The starting design was an 85-residue helical minibinder that sat with its first helix against the C-terminal part of its target, an antibiotic biosynthesis monooxygenase family protein from Ferrovibrio sp. All structures and outcomes here came from computed predictions, not measurements.

Target sequence: MTLASHQDIVTSWPHRRTAVARIWKGRTPAARADEYAAILQKSCDLIASKQGNLGVQMFRNDEGDVAHFMVISYWPAMEAMRTWSGGDDVRRVHHLPEDMDFLLELPEFVEVYELQHNAWVTRAT

Starting design: SEEEERERELARLKDLIRRFYNKVVYYTRHYDRKKEAEETGNEEEYEEFYPGYRLSLEELREEAEESLRMAIEYIEEYLRVLAAA

Folding the sequences together gives this model.
């Protein structure tokens, strides 16, 4: 076993102690939500393919006429997000072309939080 | 009823205004990003993040301007429908 292989094993997501979360939130009309969810899922797969990405989760909550989406992506540090965000400010939203038509508004910035504790459950079912 | 039809038309126009406003925001942000990338010598970085996106600064500006023109037209129609007796 090489040192690189050992470090890869130690830094797997369930056991990571350091990371940053990039949190994007967007809203669509409920009538457009299923269509947008399919688009957003493809975007999440693209985020997951970027160098440095540790994982991506997509969440949805429908409330009345509005669907709320949240995408959380995980990175080893803020600078690593640049492979998705681009530019000199990694907090800027990476807008999809479809966002113009689907979203109720175009937020300019994501939220970024530093991982403080990771208690990911891995029990067999 | 005529009042229900007017309310549906106002709602449709508000949605169009929202969509064209979002286009103005989208193209303006891309214009600013592309302009900054060109001025700092990072054009390749911009294209890496938006593969296949081929609009020039002029085309981005034109798209933003056309979107603004459309938003204004729908705002004007909204106001005409709202004012109708």
């Amino acid at each position: 076993m090489t040192l690189a292989s050992h470090q890869d094993i130690v830094t797997s997501w369930p056991h990571r102690r350091t990371a940053v979360a990039r949190i994007w939130k967007g809203r669509t009309p409920a009538a457009r939500a299923d269509e947008y969810a399919a688009i957003l899922q493809k975007s999440c797969d693209l985020i997951a393919s970027k160098q440095g990405n540790l994982g991506v989760q997509m969440f949805r909550n429908d409330e009345g006429d509005v669907a709320h989406f949240m995408v959380i992506s995980y990175w080893p540090a803020m600078e690593a997000m640049r492979t998705w965000s681009g530019g000199d400010d990694v907090r800027r939203v990476h807008h999809l072309p479809e966002d113009m038509d689907f979203l109720l508004e175009l937020p300019e910035f994501v939220e970024v939080y530093e991982l403080q504790h990771n208690a990911w459950v891995t029990r067999a079912t | 009823s005529e009042e229900e039809e007017r309310e549906r038309e106002l709602a449709r126009l508000k949605d169009l205004i929202r969509r064209f406003y979002n286009k103005v925001v989208y193209y303006t942000r891309h214009y600013d990003r592309k302009k900054e990338a060109e001025e700092t010598g990072n054009e390749e970085e911009y294209e890496e993040f938006y593969p296949g996106y081929r609009l020039s600064l002029e085309e981005l500006r034109e798209e933003a301007e056309e979107s603004l023109r459309m938003a204004i037209e729908y705002i004007e129609e909204y106001l005409r429908v709202l004012a109708a007796a």

On the binder's first helix, Asn22, Lys23, Tyr26 and Tyr27 surrounded the target's Met100. Binder Arg18, Asn22 and Arg29 hydrogen-bonded to the backbone of a target loop, Leu103 to Glu108. Farther along the binder, Phe49 on the second helix and Tyr50 in the following loop formed another patch. Like charges met where binder Arg33 and Glu36 approached target Arg92 and Asp88, respectively.

The first mutant had isoleucine in place of Phe49 and glutamate in place of Pro51, and predicted binding rose. Phe49 had covered the target's Arg82, Thr83 and Gly86, whereas Ile49 kept only Thr83. Glu51, in the binder's loop, merely grazed target Leu46. Binder Glu45 now reached target Arg82, and binder Arg33 bonded to the target's Val93 backbone, so the pair may have helped neighbouring side chains settle. This became the running best.

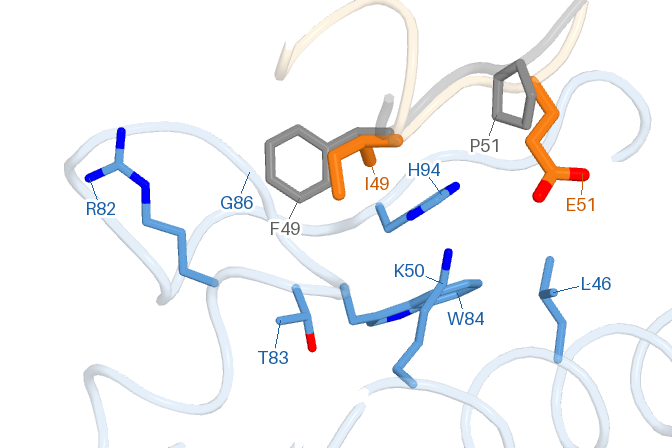
Isoleucine in place of Phe49 and glutamate in place of Pro51, with old side chains gray, new ones orange, and target residues including Leu46, Arg82 and Thr83 blue. These views use one predicted model apiece and draw its polar contacts as dashes; the text goes by what most predictions agree on, which may be fewer bonds.

With glutamate in place of Tyr27 and asparagine in place of Tyr50, the interface was predicted to bind far worse. The tyrosines had rested on the target's Met100 and His94, respectively. No reliable pose emerged, so lost aromatic packing was only a plausible cause.

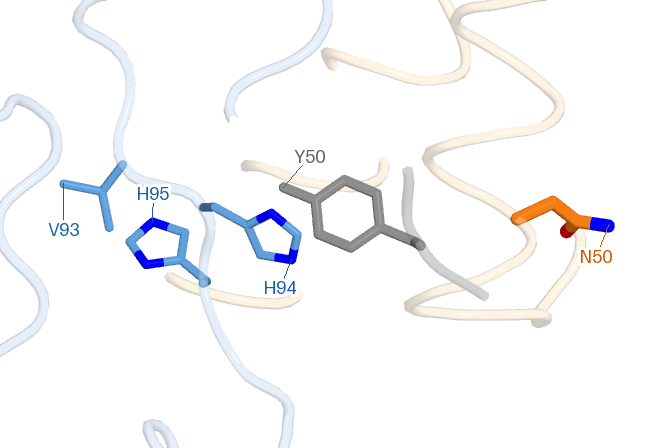
Asparagine in place of Tyr50, overlaid on the earlier design's pose beside target Val93, His94 and His95.

In the mutant with tyrosine in place of Asn22 and arginine in place of Glu36, the modelled hold was far weaker. The binder could not be placed with confidence. A ring may not have suited Asn22's spot between target Met100 and Leu106, and Glu36, although near target Asp88, had formed a salt bridge with Arg92 in the running best.

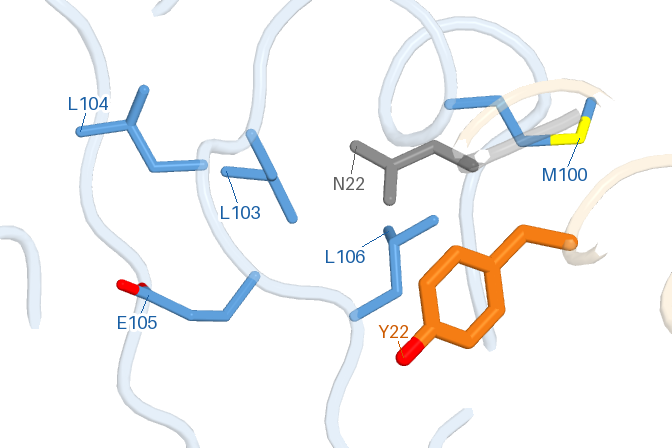
Tyrosine in place of Asn22, with target Met100, Leu103 and Leu106.

Next came serine in place of Arg19 and isoleucine in place of Asn22; computed binding dropped sharply. Ser19 lost the salt bridge to target Asp101. Ile22 lay against the target's Met100 and Leu104 through Leu106, but lacked asparagine's hydrogen bond to the Leu103 backbone, and binder Arg18 lost its bond there too. Extra nonpolar contact apparently could not repay those losses.

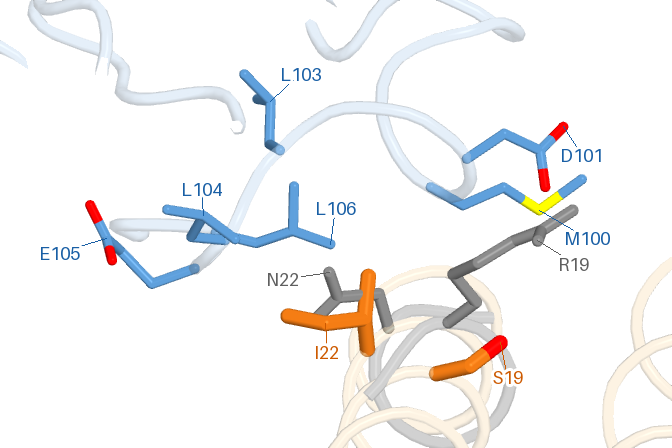
Serine in place of Arg19 and isoleucine in place of Asn22, near target Met100, Asp101 and Leu103.

For leucine in place of Arg19 and glutamine in place of Glu51, the interface was predicted to bind about the same, and neither edit was kept. Leu19 traded the salt bridge for simple contact with target Asp101, while Gln51, like the glutamate, only brushed target Leu46. The bridge therefore looked dispensable, at least when packing replaced it.

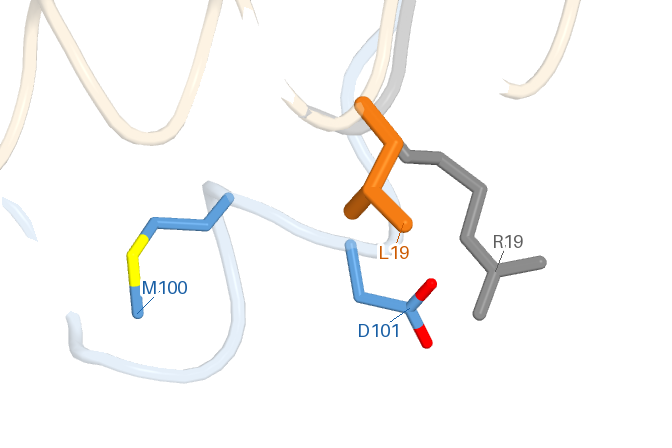
Leucine in place of Arg19, beside target Met100 and Asp101.

With methionine in place of Tyr27 and valine in place of Ile49, the predicted hold was weaker. Met27 did not maintain the ring's contact with target Met100, and the shorter Val49 touched target Gly86 instead of Thr83. Both replacements were hydrophobic, which suggested that shape or reach mattered at one or both sites.

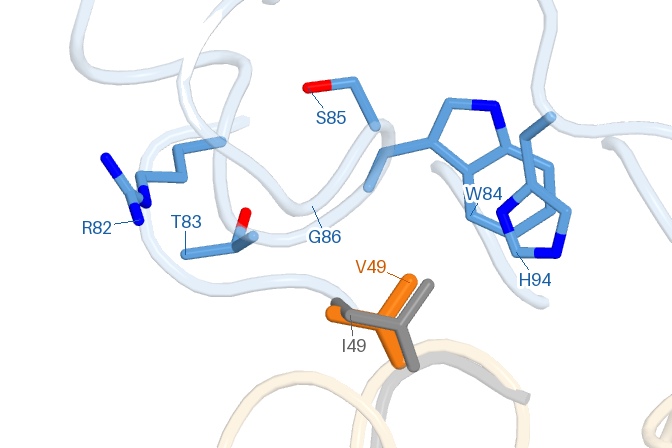
Valine in place of Ile49, with target Arg82 through Gly86.

Another mutant carried phenylalanine in place of Tyr50 and lysine in place of Arg80; binding rose in the model. Phe50 still lay against target His94, and position 80, on the binder's third helix, made no lasting contact before or after. Binder Arg33 moved its backbone hydrogen bonding from target Val93 to Ser85 and Gly86. Removing the hydroxyl seemed the likelier cause, though the edits were not separated. Both were carried forward in the new running best.

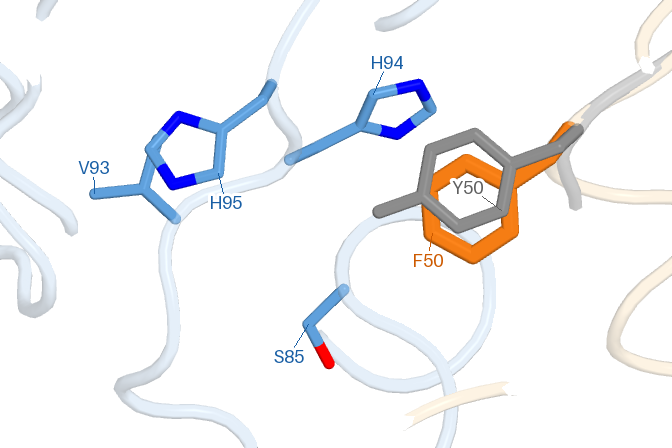
Phenylalanine in place of Tyr50, near target Ser85, Val93 and His94.

With leucine in place of Asn22 and histidine in place of Glu45, the modelled interface bound far worse. Leucine, close to asparagine in size, touched target Leu104 through Leu106 but lost the Met100 contact and Leu103 hydrogen bond. On the binder's second helix, Glu45 had made a salt bridge to target Arg82 and a bond to the Gly87 backbone; histidine exchanged these for a bond to Arg82's backbone. Either edit could have been costly.

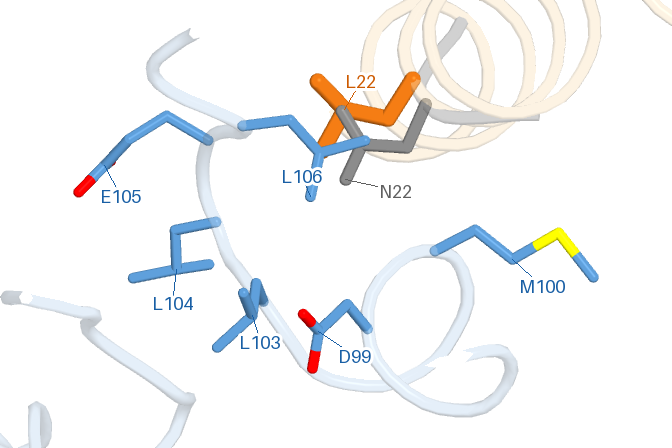
Leucine in place of Asn22, with target Met100 and Leu103 through Leu106.

Asparagine in place of both Arg19 and Phe50 left the predicted hold much weaker. Asn19 hardly reached target Met100 and Asp101, and Asn50 only skimmed target His94. Binder Arg18 and Arg33 also lost bonds to the target's backbone. The small amides were probably too short to stand in for the originals.

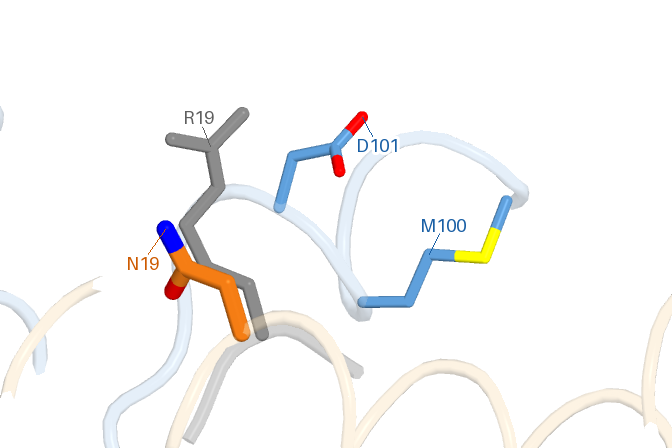
Asparagine in place of Arg19, beside target Met100 and Asp101.

Histidine in place of Arg29 came with tyrosine in place of Glu45, and predicted binding fell. Arg29 had hydrogen-bonded to the target's His95 and the backbone of Leu106 and Pro107, while lying against Glu108. His29 touched target His95 and bonded to the Val93 backbone, but no longer reached the Leu106 loop. Tyr45 stayed against target Arg82 without a salt bridge. Lost reach and lost charge may both have counted.

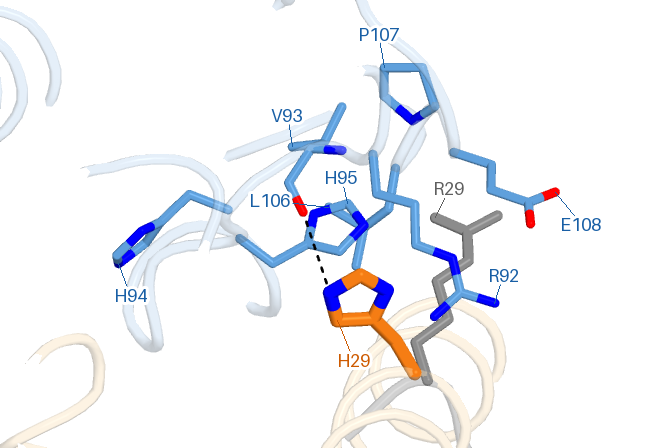
Histidine in place of Arg29, with target Val93, His95, Leu106 and Pro107.

For glutamine in place of Arg33 and tyrosine in place of Phe50, the computed interface bound worse. Gln33 removed a like-charge pairing with target Arg92, but also the bonds to the Ser85 and Gly86 backbone, and binder Glu36 lost its salt bridge. Tyr50 still met target His94. The arginine's bonds may have outweighed its repulsion, though the restored hydroxyl could have shared the blame.

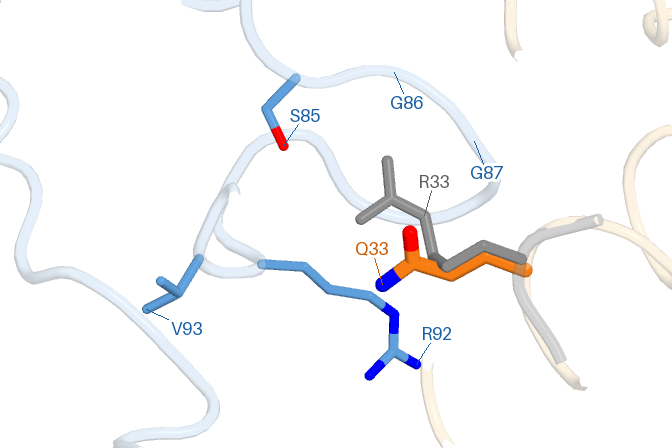
Glutamine in place of Arg33, near target Ser85, Gly86 and Arg92.

In the mutant with serine in place of Tyr26 and leucine in place of Arg29, the expected hold was far weaker. There was no trustworthy pose to inspect. Tyr26 had spanned the target's His95, Pro97 and Met100, so removing its ring along with arginine's hydrogen bonds probably stripped the middle of the interface.

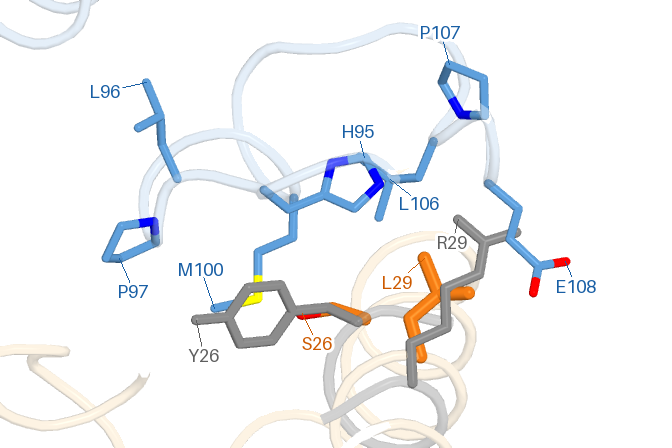
Serine in place of Tyr26 and leucine in place of Arg29, with target His95, Pro97, Met100 and Leu106.

With histidine in place of Asn22 and lysine in place of Arg29, modelled binding dropped steeply. Again the pose was uncertain. Both replacements were polar, and lysine kept the charge, so the geometry of the original hydrogen bonds to the target loop may have mattered more than polarity alone.

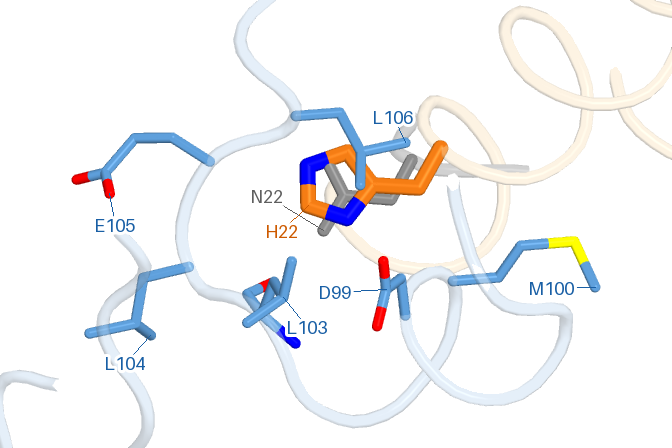
Histidine in place of Asn22, beside target Met100, Leu103 and Leu106.

For asparagine in place of Arg29 and tyrosine in place of Phe50, the interface was predicted to bind worse. Asn29 retained only a glancing contact with target His95, apparently too short to bridge to Leu106 and Pro107. Tyr50 stayed on target His94, while binder Arg33 shifted back from target Ser85 and Gly86 to Val93.

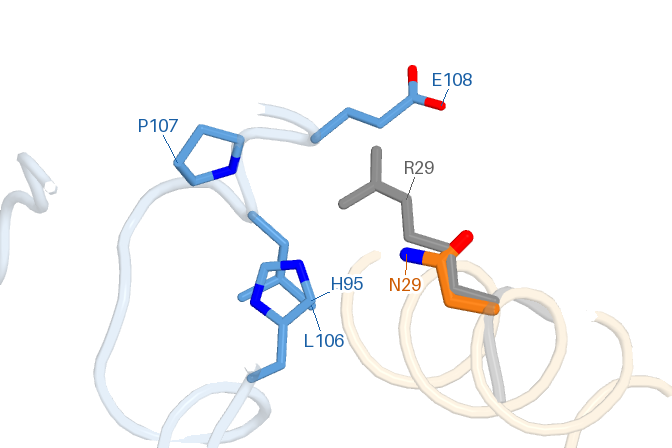
Asparagine in place of Arg29, with target His95 and Leu106 through Glu108.

With leucine in place of Arg29 and valine in place of Ile49, the computed hold was weaker. Leu29 rested on target His95 without arginine's hydrogen bonds, and Val49 again traded target Thr83 for Gly86. The loss was smaller than when Leu29 accompanied Ser26, an indirect sign that the binder's Tyr26 mattered.

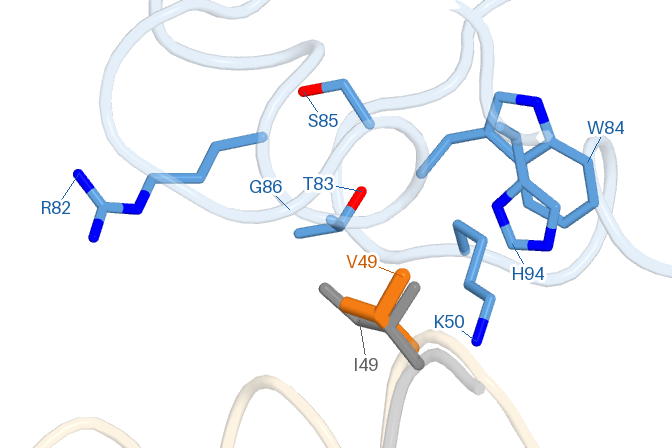
Valine in place of Ile49, near target Thr83, Gly86 and His94.

Phenylalanine in place of Asn22 was paired with tyrosine in place of Glu45; predicted binding fell sharply. Phe22 lay along target Leu104 through Leu106 but gave up Met100 and the Leu103 bond, and Tyr45 lost the salt bridge to target Arg82. The earlier mutant containing Tyr45 had suffered less, which pointed toward binder position 22 without isolating it.

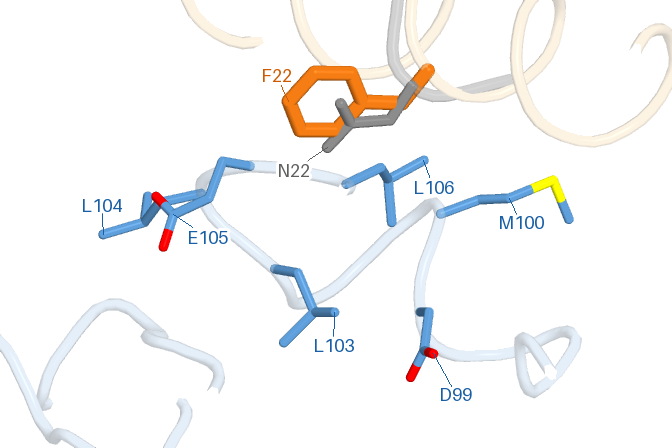
Phenylalanine in place of Asn22, with target Met100 and Leu103 through Leu106.

The best design overall had isoleucine in place of Phe49, phenylalanine in place of Tyr50, glutamate in place of Pro51 and lysine in place of Arg80. It was predicted to bind far better than the start, with a confidently modelled interface.

Final design: SEEEERERELARLKDLIRRFYNKVVYYTRHYDRKKEAEETGNEEEYEEIFEGYRLSLEELREEAEESLRMAIEYIEEYLKVLAAA

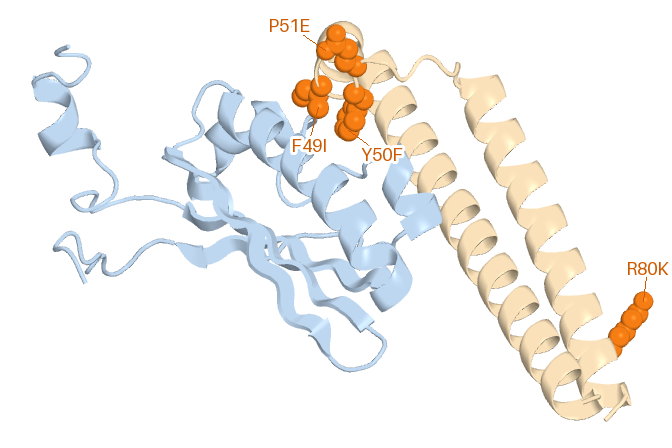
The whole final complex, with the target pale blue, the binder pale orange and side chains that differ from the start as orange spheres.

Against this target, the predictions favored a helix that hydrogen-bonded to the Leu103 to Pro107 backbone through a small amide at binder position 22 and a long arginine at 29. They also favored keeping binder Tyr26 and Tyr27 around target Met100. In the second patch, the preferred binder residues were isoleucine at 49 against target Thr83, phenylalanine at 50 against His94, glutamate at 45 opposite Arg82, and arginine at 33 reaching the target's backbone. Binder position 19 tolerated leucine, while 51 and 80 made little or no contact.

Since edits came in pairs, those assignments remained inferences. The clearest thing to avoid was replacing binder Asn22, as every mutant that did so was predicted to bind far worse. The predictions also went against replacing Arg29, trimming Ile49 to valine, or exchanging the binder's interface rings for small polar side chains.